Biochemist: The target is a DUF4843 domain-containing protein from Bacteroidota: MEQNNMLKHYLTIGFIISLIAIIGSCKDDYYDQIGEFYYVNETNYSITYETGLSEFNVAPKSTTVFKEKTRGVGKEVIASNYNVPRAHYGREFTIKFNNVKYLINVKEFDINSVRNIKNFVAEKIGENNYKLTYTFTEADYNRAVTCP

The starting minibinder is: QHEREITPEDMFEIAEDMFLDVVEYNGKPSEEALSFAMTRIRSFLARYLDPGEEERALKEIRRRLRRRLRRLQRQQ

Structural biologist: Every structure and binding effect here is computed rather than measured.

Biochemist: Hypothetically, would R4->P + I6->V make this binder worse at binding the target or better?

Structural biologist: Worse, by prediction. Both sit in the binder's opening loop, where the R4 backbone hydrogen-bonds to the target's R86 and I6 only grazes it. Proline may restrict that backbone, but the variant cannot be placed reliably, so its contacts offer no explanation. The starting design remains the parent, the one each trial builds on and is compared with.

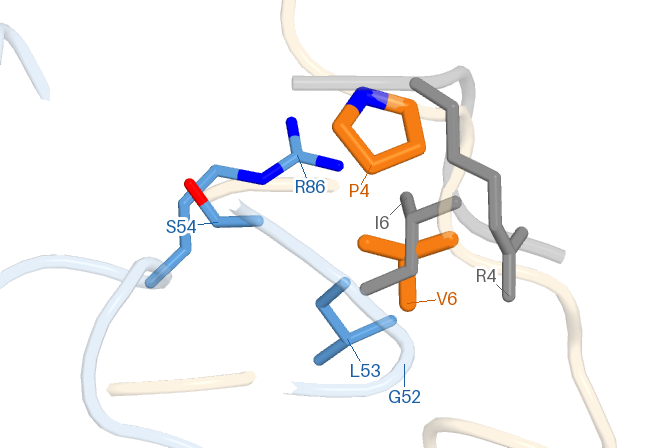
R4->P + I6->V near target G52, L53, S54 and R86, with old side chains gray, new ones orange and target residues blue. Dashes in these pictures mark polar contacts in a single prediction; the discussion ignores those that don't recur across predictions.

Biochemist: Will the target be bound less tightly after D21->Y?

Structural biologist: Yes, less tightly, the prediction says. D21, in the binder's first helix, forms a salt bridge with the target's K107 and a hydrogen bond to its E108 backbone. Tyrosine is bulky and uncharged, so losing that pairing is a plausible cause, although no dependable bound structure emerges.

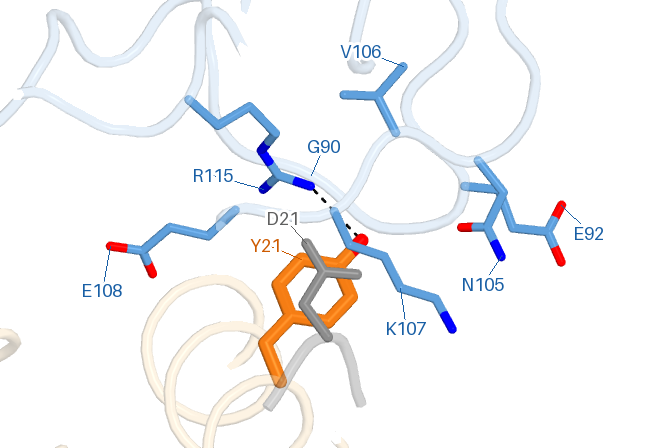
D21->Y near target K107, E108 and R115.

Biochemist: What does E16->I + V22->L do to the strength of the complex?

Structural biologist: Nothing notable is predicted. Both lie in the first helix. Position 16 has no consistent target contact either way, and leucine rests against the target's F109 as valine does. The binder shifts, but the parent is kept.

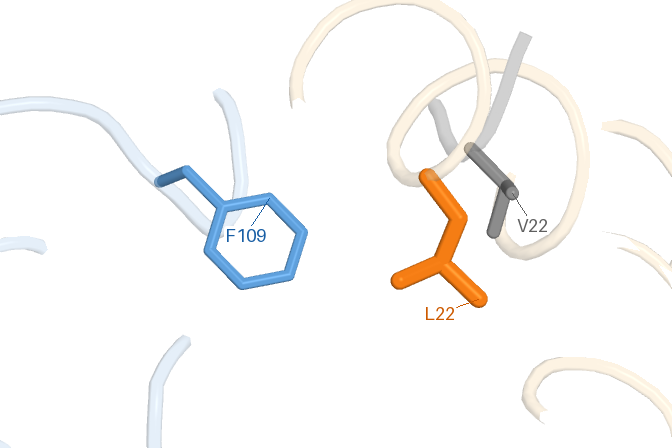
V22->L beside target F109.

Biochemist: How does D21->E + R40->E alter the way the binder recognises the target?

Structural biologist: Predicted recognition worsens, and the binding mode becomes uncertain. R40, in the binder's second helix, forms a salt bridge with the target's E108. Reversing its charge could turn attraction into repulsion, especially with position 21 still acidic, though this trial cannot separate the substitutions.

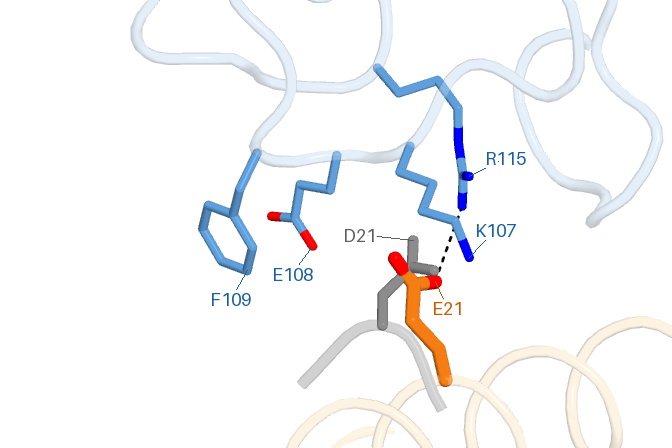
D21->E near target K107, E108, F109 and R115.

Biochemist: What's the binding outcome of D21->E + D50->E?

Structural biologist: A large predicted improvement, and this becomes the parent. The longer E21 keeps the hydrogen bond to the target's E108 backbone and pairs with its R115 instead of K107, while binder D17 lets go of R115. The binder resettles, bringing I6, E13 and I14 against the target's L53, R91 and G90, respectively. Loop position 50 has no steady contact before or after, so E21 is the likelier contributor, though it isn't isolated. That also casts suspicion on R40->E in the previous trial.

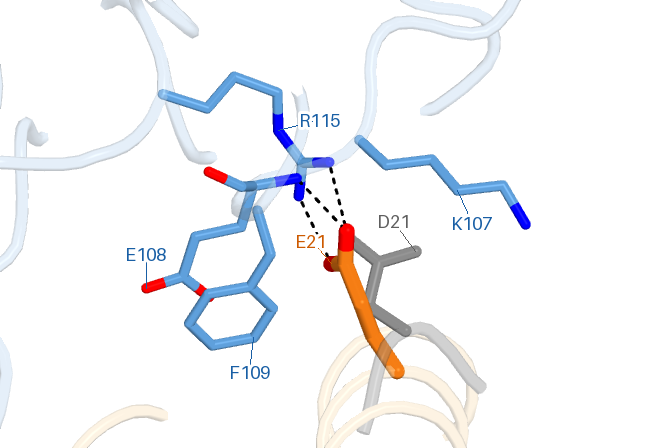
D21->E with target K107, E108, F109 and R115.

Biochemist: Hypothetically, would E13->D + E21->L + S43->Q make this binder worse at binding or better?

Structural biologist: Much worse, as modelled, with no trustworthy placement. In the parent, E13 and E21 pair with the target's R91 and R115, and S43, in the second helix, hydrogen-bonds to the target's R71 backbone. Leucine can replace none of E21's polar interactions, which makes it a suspect, but only one of three.

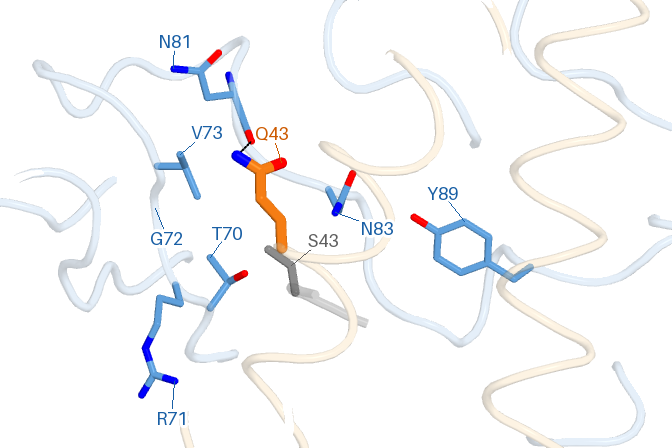
S43->Q near target R71, V73, N81 and N83.

Biochemist: Will the target be bound less tightly after E21->Y + R40->H + R47->M?

Structural biologist: Yes, far less tightly in the prediction. These remove the charges that pair with the target's R115, E108 and, for R47 in the second helix, E68. Losing them together could explain it, but the modelled complex is too uncertain to apportion blame.

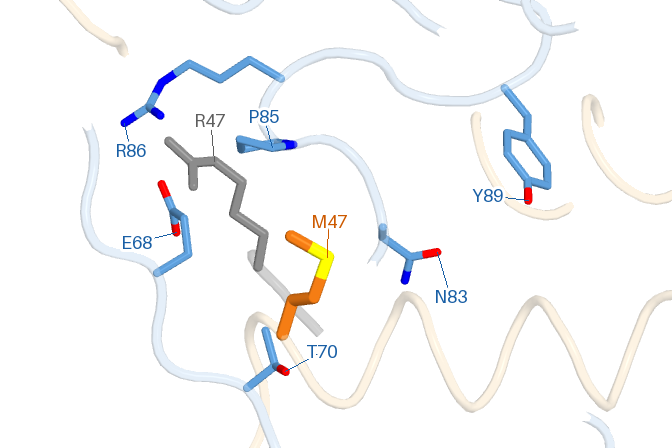
R47->M near target E68, P85, R86 and Y89.

Biochemist: What does E13->W + F44->L do to the strength of the complex?

Structural biologist: It is predicted to weaken it greatly. W13 still touches the target's R91 but cannot form a salt bridge. L44, in the second helix, still meets the target's Y89, but without an aromatic ring or the former backbone hydrogen bond. The binder moves, and its I14 and D17 lose R91 as well. Either substitution could be responsible.

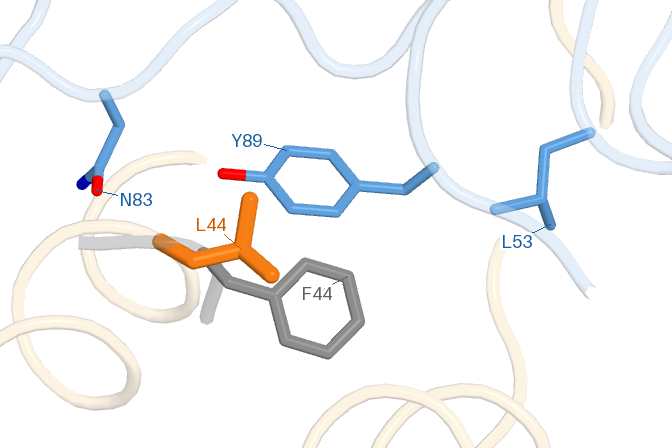
F44->L near target L53, N83 and Y89.

Biochemist: How does S43->R + R47->P alter recognition of the target?

Structural biologist: Computed recognition worsens sharply. Position 43 trades its hydrogen bond to the target's R71 for a backbone bond to N83. P47 touches the target's T70, giving up E68, P85 and Y89. Proline lacks the amide hydrogen a helix needs and may distort this one. The binder shifts, and its I14 loses the target's L53, G90 and R91.

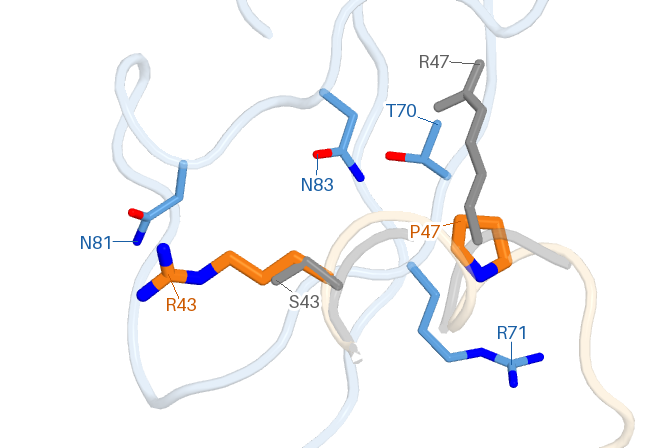
S43->R + R47->P near target T70, R71, N81 and N83, with the old binder laid onto the new pose.

Biochemist: What's the binding outcome of R47->H alone?

Structural biologist: A large improvement in predicted binding, giving a new parent. Arginine pairs with the target's E68 but also sits near the like charge of its R86. Histidine gives up that salt bridge and, as the binder shifts, nestles among the target's T70, N83, P85, R86 and Y89. It hydrogen-bonds to N83 and the V84 backbone, and through its own backbone to R86. I infer that a compact, mostly neutral ring with polar nitrogens suits this site better than a long cation.

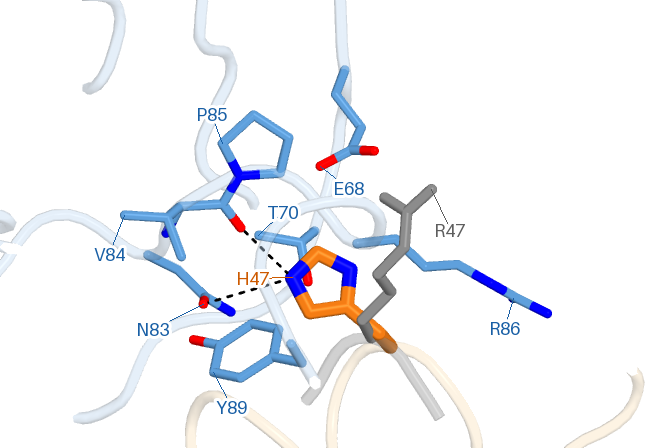
R47->H among target E68, T70, N83, V84, P85, R86 and Y89.

Biochemist: Hypothetically, would E13->D + E32->D make binding worse or better?

Structural biologist: Neither, by prediction, so the parent stands. The shorter D13 still forms the salt bridge with the target's R91, and position 32, in the second helix, makes no lasting target contact with either acid.

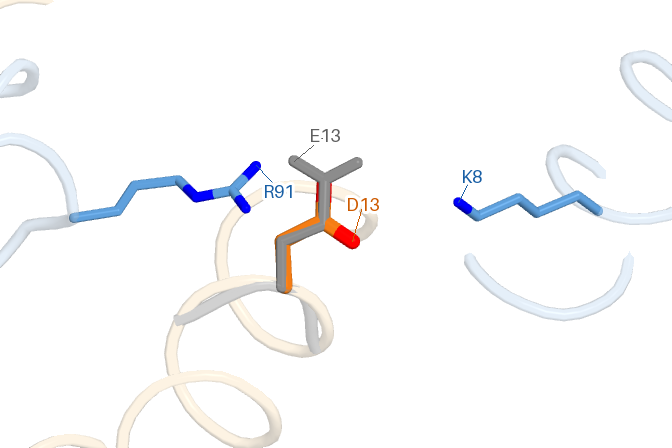
E13->D with target K8 and R91, the old binder laid onto the new pose.

Biochemist: Will the target be bound less tightly after S35->D + S43->R + H47->P?

Structural biologist: Yes, much less tightly, as computed. All three lie in the second helix. Position 35 stays out of steady contact, and R43 touches the target's N81 where serine engaged N83. Of histidine's partners on the target, P47 keeps only T70. Losing that hydrogen-bond network probably matters, though P47 has again come together with R43.

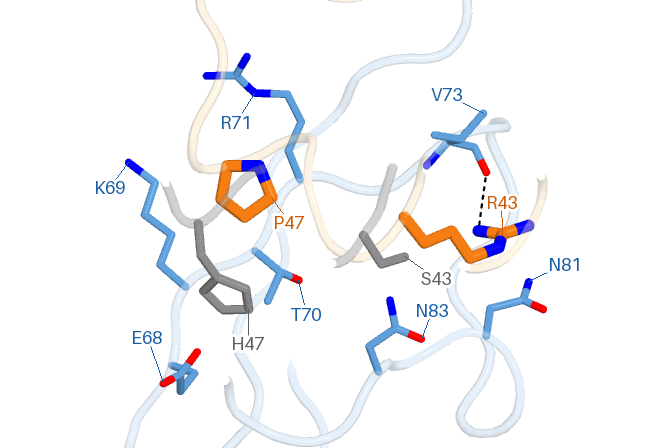
S43->R + H47->P near target T70, R71, N81 and N83.

Biochemist: What does F44->Y do to the strength of the complex?

Structural biologist: It weakens it greatly in the prediction. Y44 still lies against the target's Y89 and now reaches its R86. Elsewhere, binder I6 loses the target's L53, and E13 its salt bridge with R91. Perhaps the added hydroxyl is poorly accommodated and disturbs how the binder sits, but the local contacts show no obvious fault.

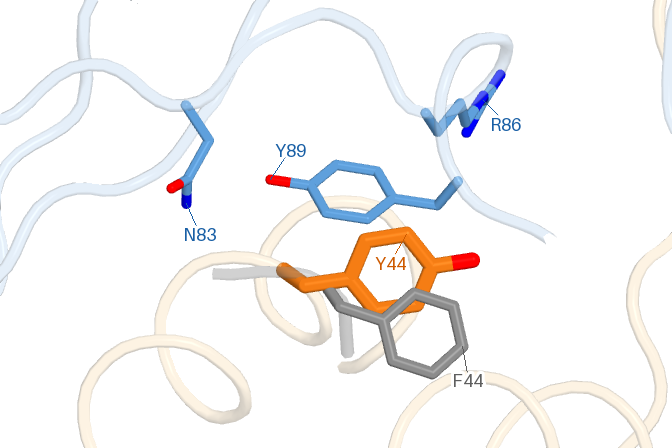
F44->Y near target N83, R86 and Y89.

Biochemist: How does V22->G alter the way the binder recognises the target?

Structural biologist: Recognition is predicted to worsen markedly. In this parent V22 has no regular target contact, nor does glycine, so the effect looks indirect. Glycine favors helices poorly and may loosen the first one. Further away, binder H47 loses its hold on the target's N83.

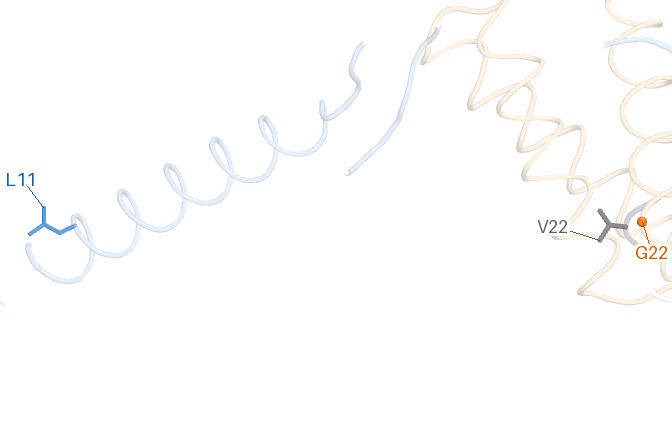
V22->G with target L11.

Biochemist: What's the binding outcome of H2->K + E3->V?

Structural biologist: A predicted reduction. In the opening loop, K2 preserves the backbone pairing with the target's E55. V3 still touches the target's S54 but loses glutamate's salt bridge with R86, and binder I6 slips off the target's L53. The missing acid is the more apparent cause, although it isn't tested alone.

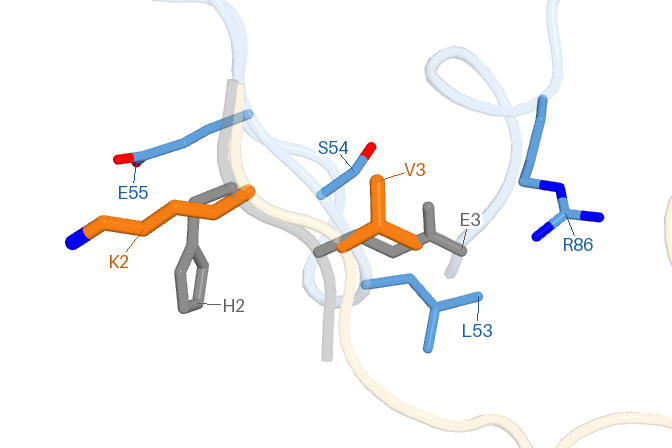
H2->K + E3->V beside target L53, S54, E55 and R86.

Biochemist: Hypothetically, would E13->D + R40->K make the binder worse or better?

Structural biologist: Neither better nor worse, as modelled, and the parent is unchanged. D13 still pairs with the target's R91, and K40 with its E108. At these positions, charge seems to matter more than exact shape.

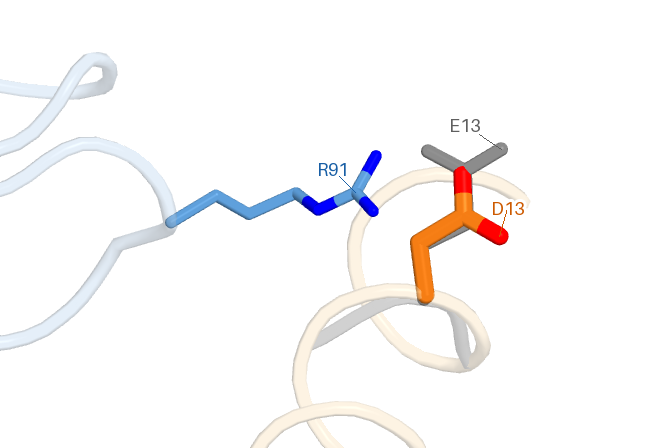
E13->D beside target R91.

Biochemist: Will the target be bound less tightly after E13->D + S43->Q + Y48->F?

Structural biologist: No, more tightly by prediction, and all three are carried forward. D13 keeps the target's R91, and F48, in the second helix, leans on its R86 as tyrosine does. Q43 retains the backbone hydrogen bond to the target's N83, while its longer side chain reaches V73 and hydrogen-bonds to the N81 backbone. Those additions may explain the gain, though F48 could contribute. D13 and Q43 also appear in the earlier, much poorer variant with L21, which points toward that leucine, albeit on another parent.

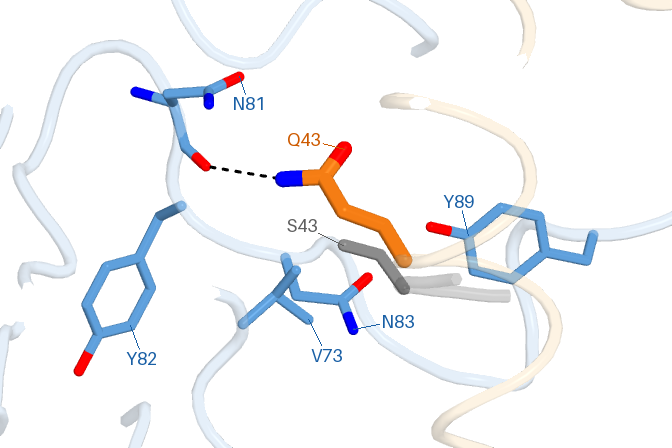
S43->Q among target V73, N81, Y82, N83 and Y89.

Biochemist: What does R4->K + D13->P do to the strength of the complex?

Structural biologist: It is expected to weaken it greatly. K4 keeps the backbone pairing with the target's L53 but loses arginine's hydrogen bond to the G52 backbone. P13 touches the target's R91 without a salt bridge and may disrupt the first helix. Either could contribute, and neither is kept.

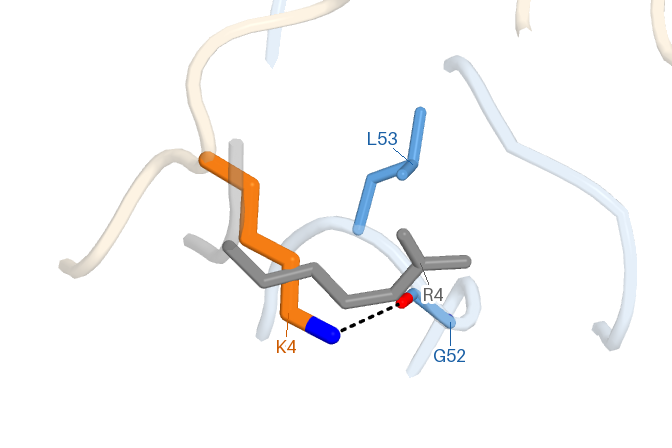
R4->K beside target G52 and L53.

Biochemist: Which design is best overall?

Structural biologist: The one carrying E13->D + D21->E + S43->Q + R47->H + Y48->F + D50->E. It is predicted to bind far better than the start, with a confidently modelled interface.

Its sequence is: QHEREITPEDMFDIAEDMFLEVVEYNGKPSEEALSFAMTRIRQFLAHFLEPGEEERALKEIRRRLRRRLRRLQRQQ

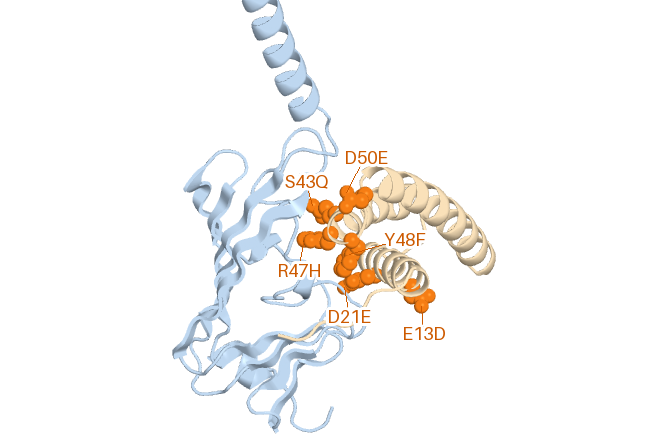
The whole final complex, target pale blue and binder pale orange, with side chains that differ from the start as orange spheres.

Biochemist: What does this target want from a binder?

Structural biologist: The predictions favor a second helix fitted against the target's N81 to Y89 stretch. Binder H47 offers a compact hydrogen-bonding ring to N83 and V84, Q43 reaches N81, and F44 and F48 lay aromatic rings against Y89 and R86. Around that, they favor complementary charges: an acid at binder position 3 for the target's R86, acids at 13 and 17 for R91, glutamate at 21 for R115, and arginine or lysine at 40 for E108. The binder's opening loop pairs backbones with the target's L53 and E55, while its hydrophobic I6 and I14 cover L53.

They disfavor tyrosine at binder positions 21 and 44 and glycine at 22, each seen alone. On the weaker evidence of combined substitutions, they also argue against proline in the helices or at position 4, and against removing or reversing those paired charges.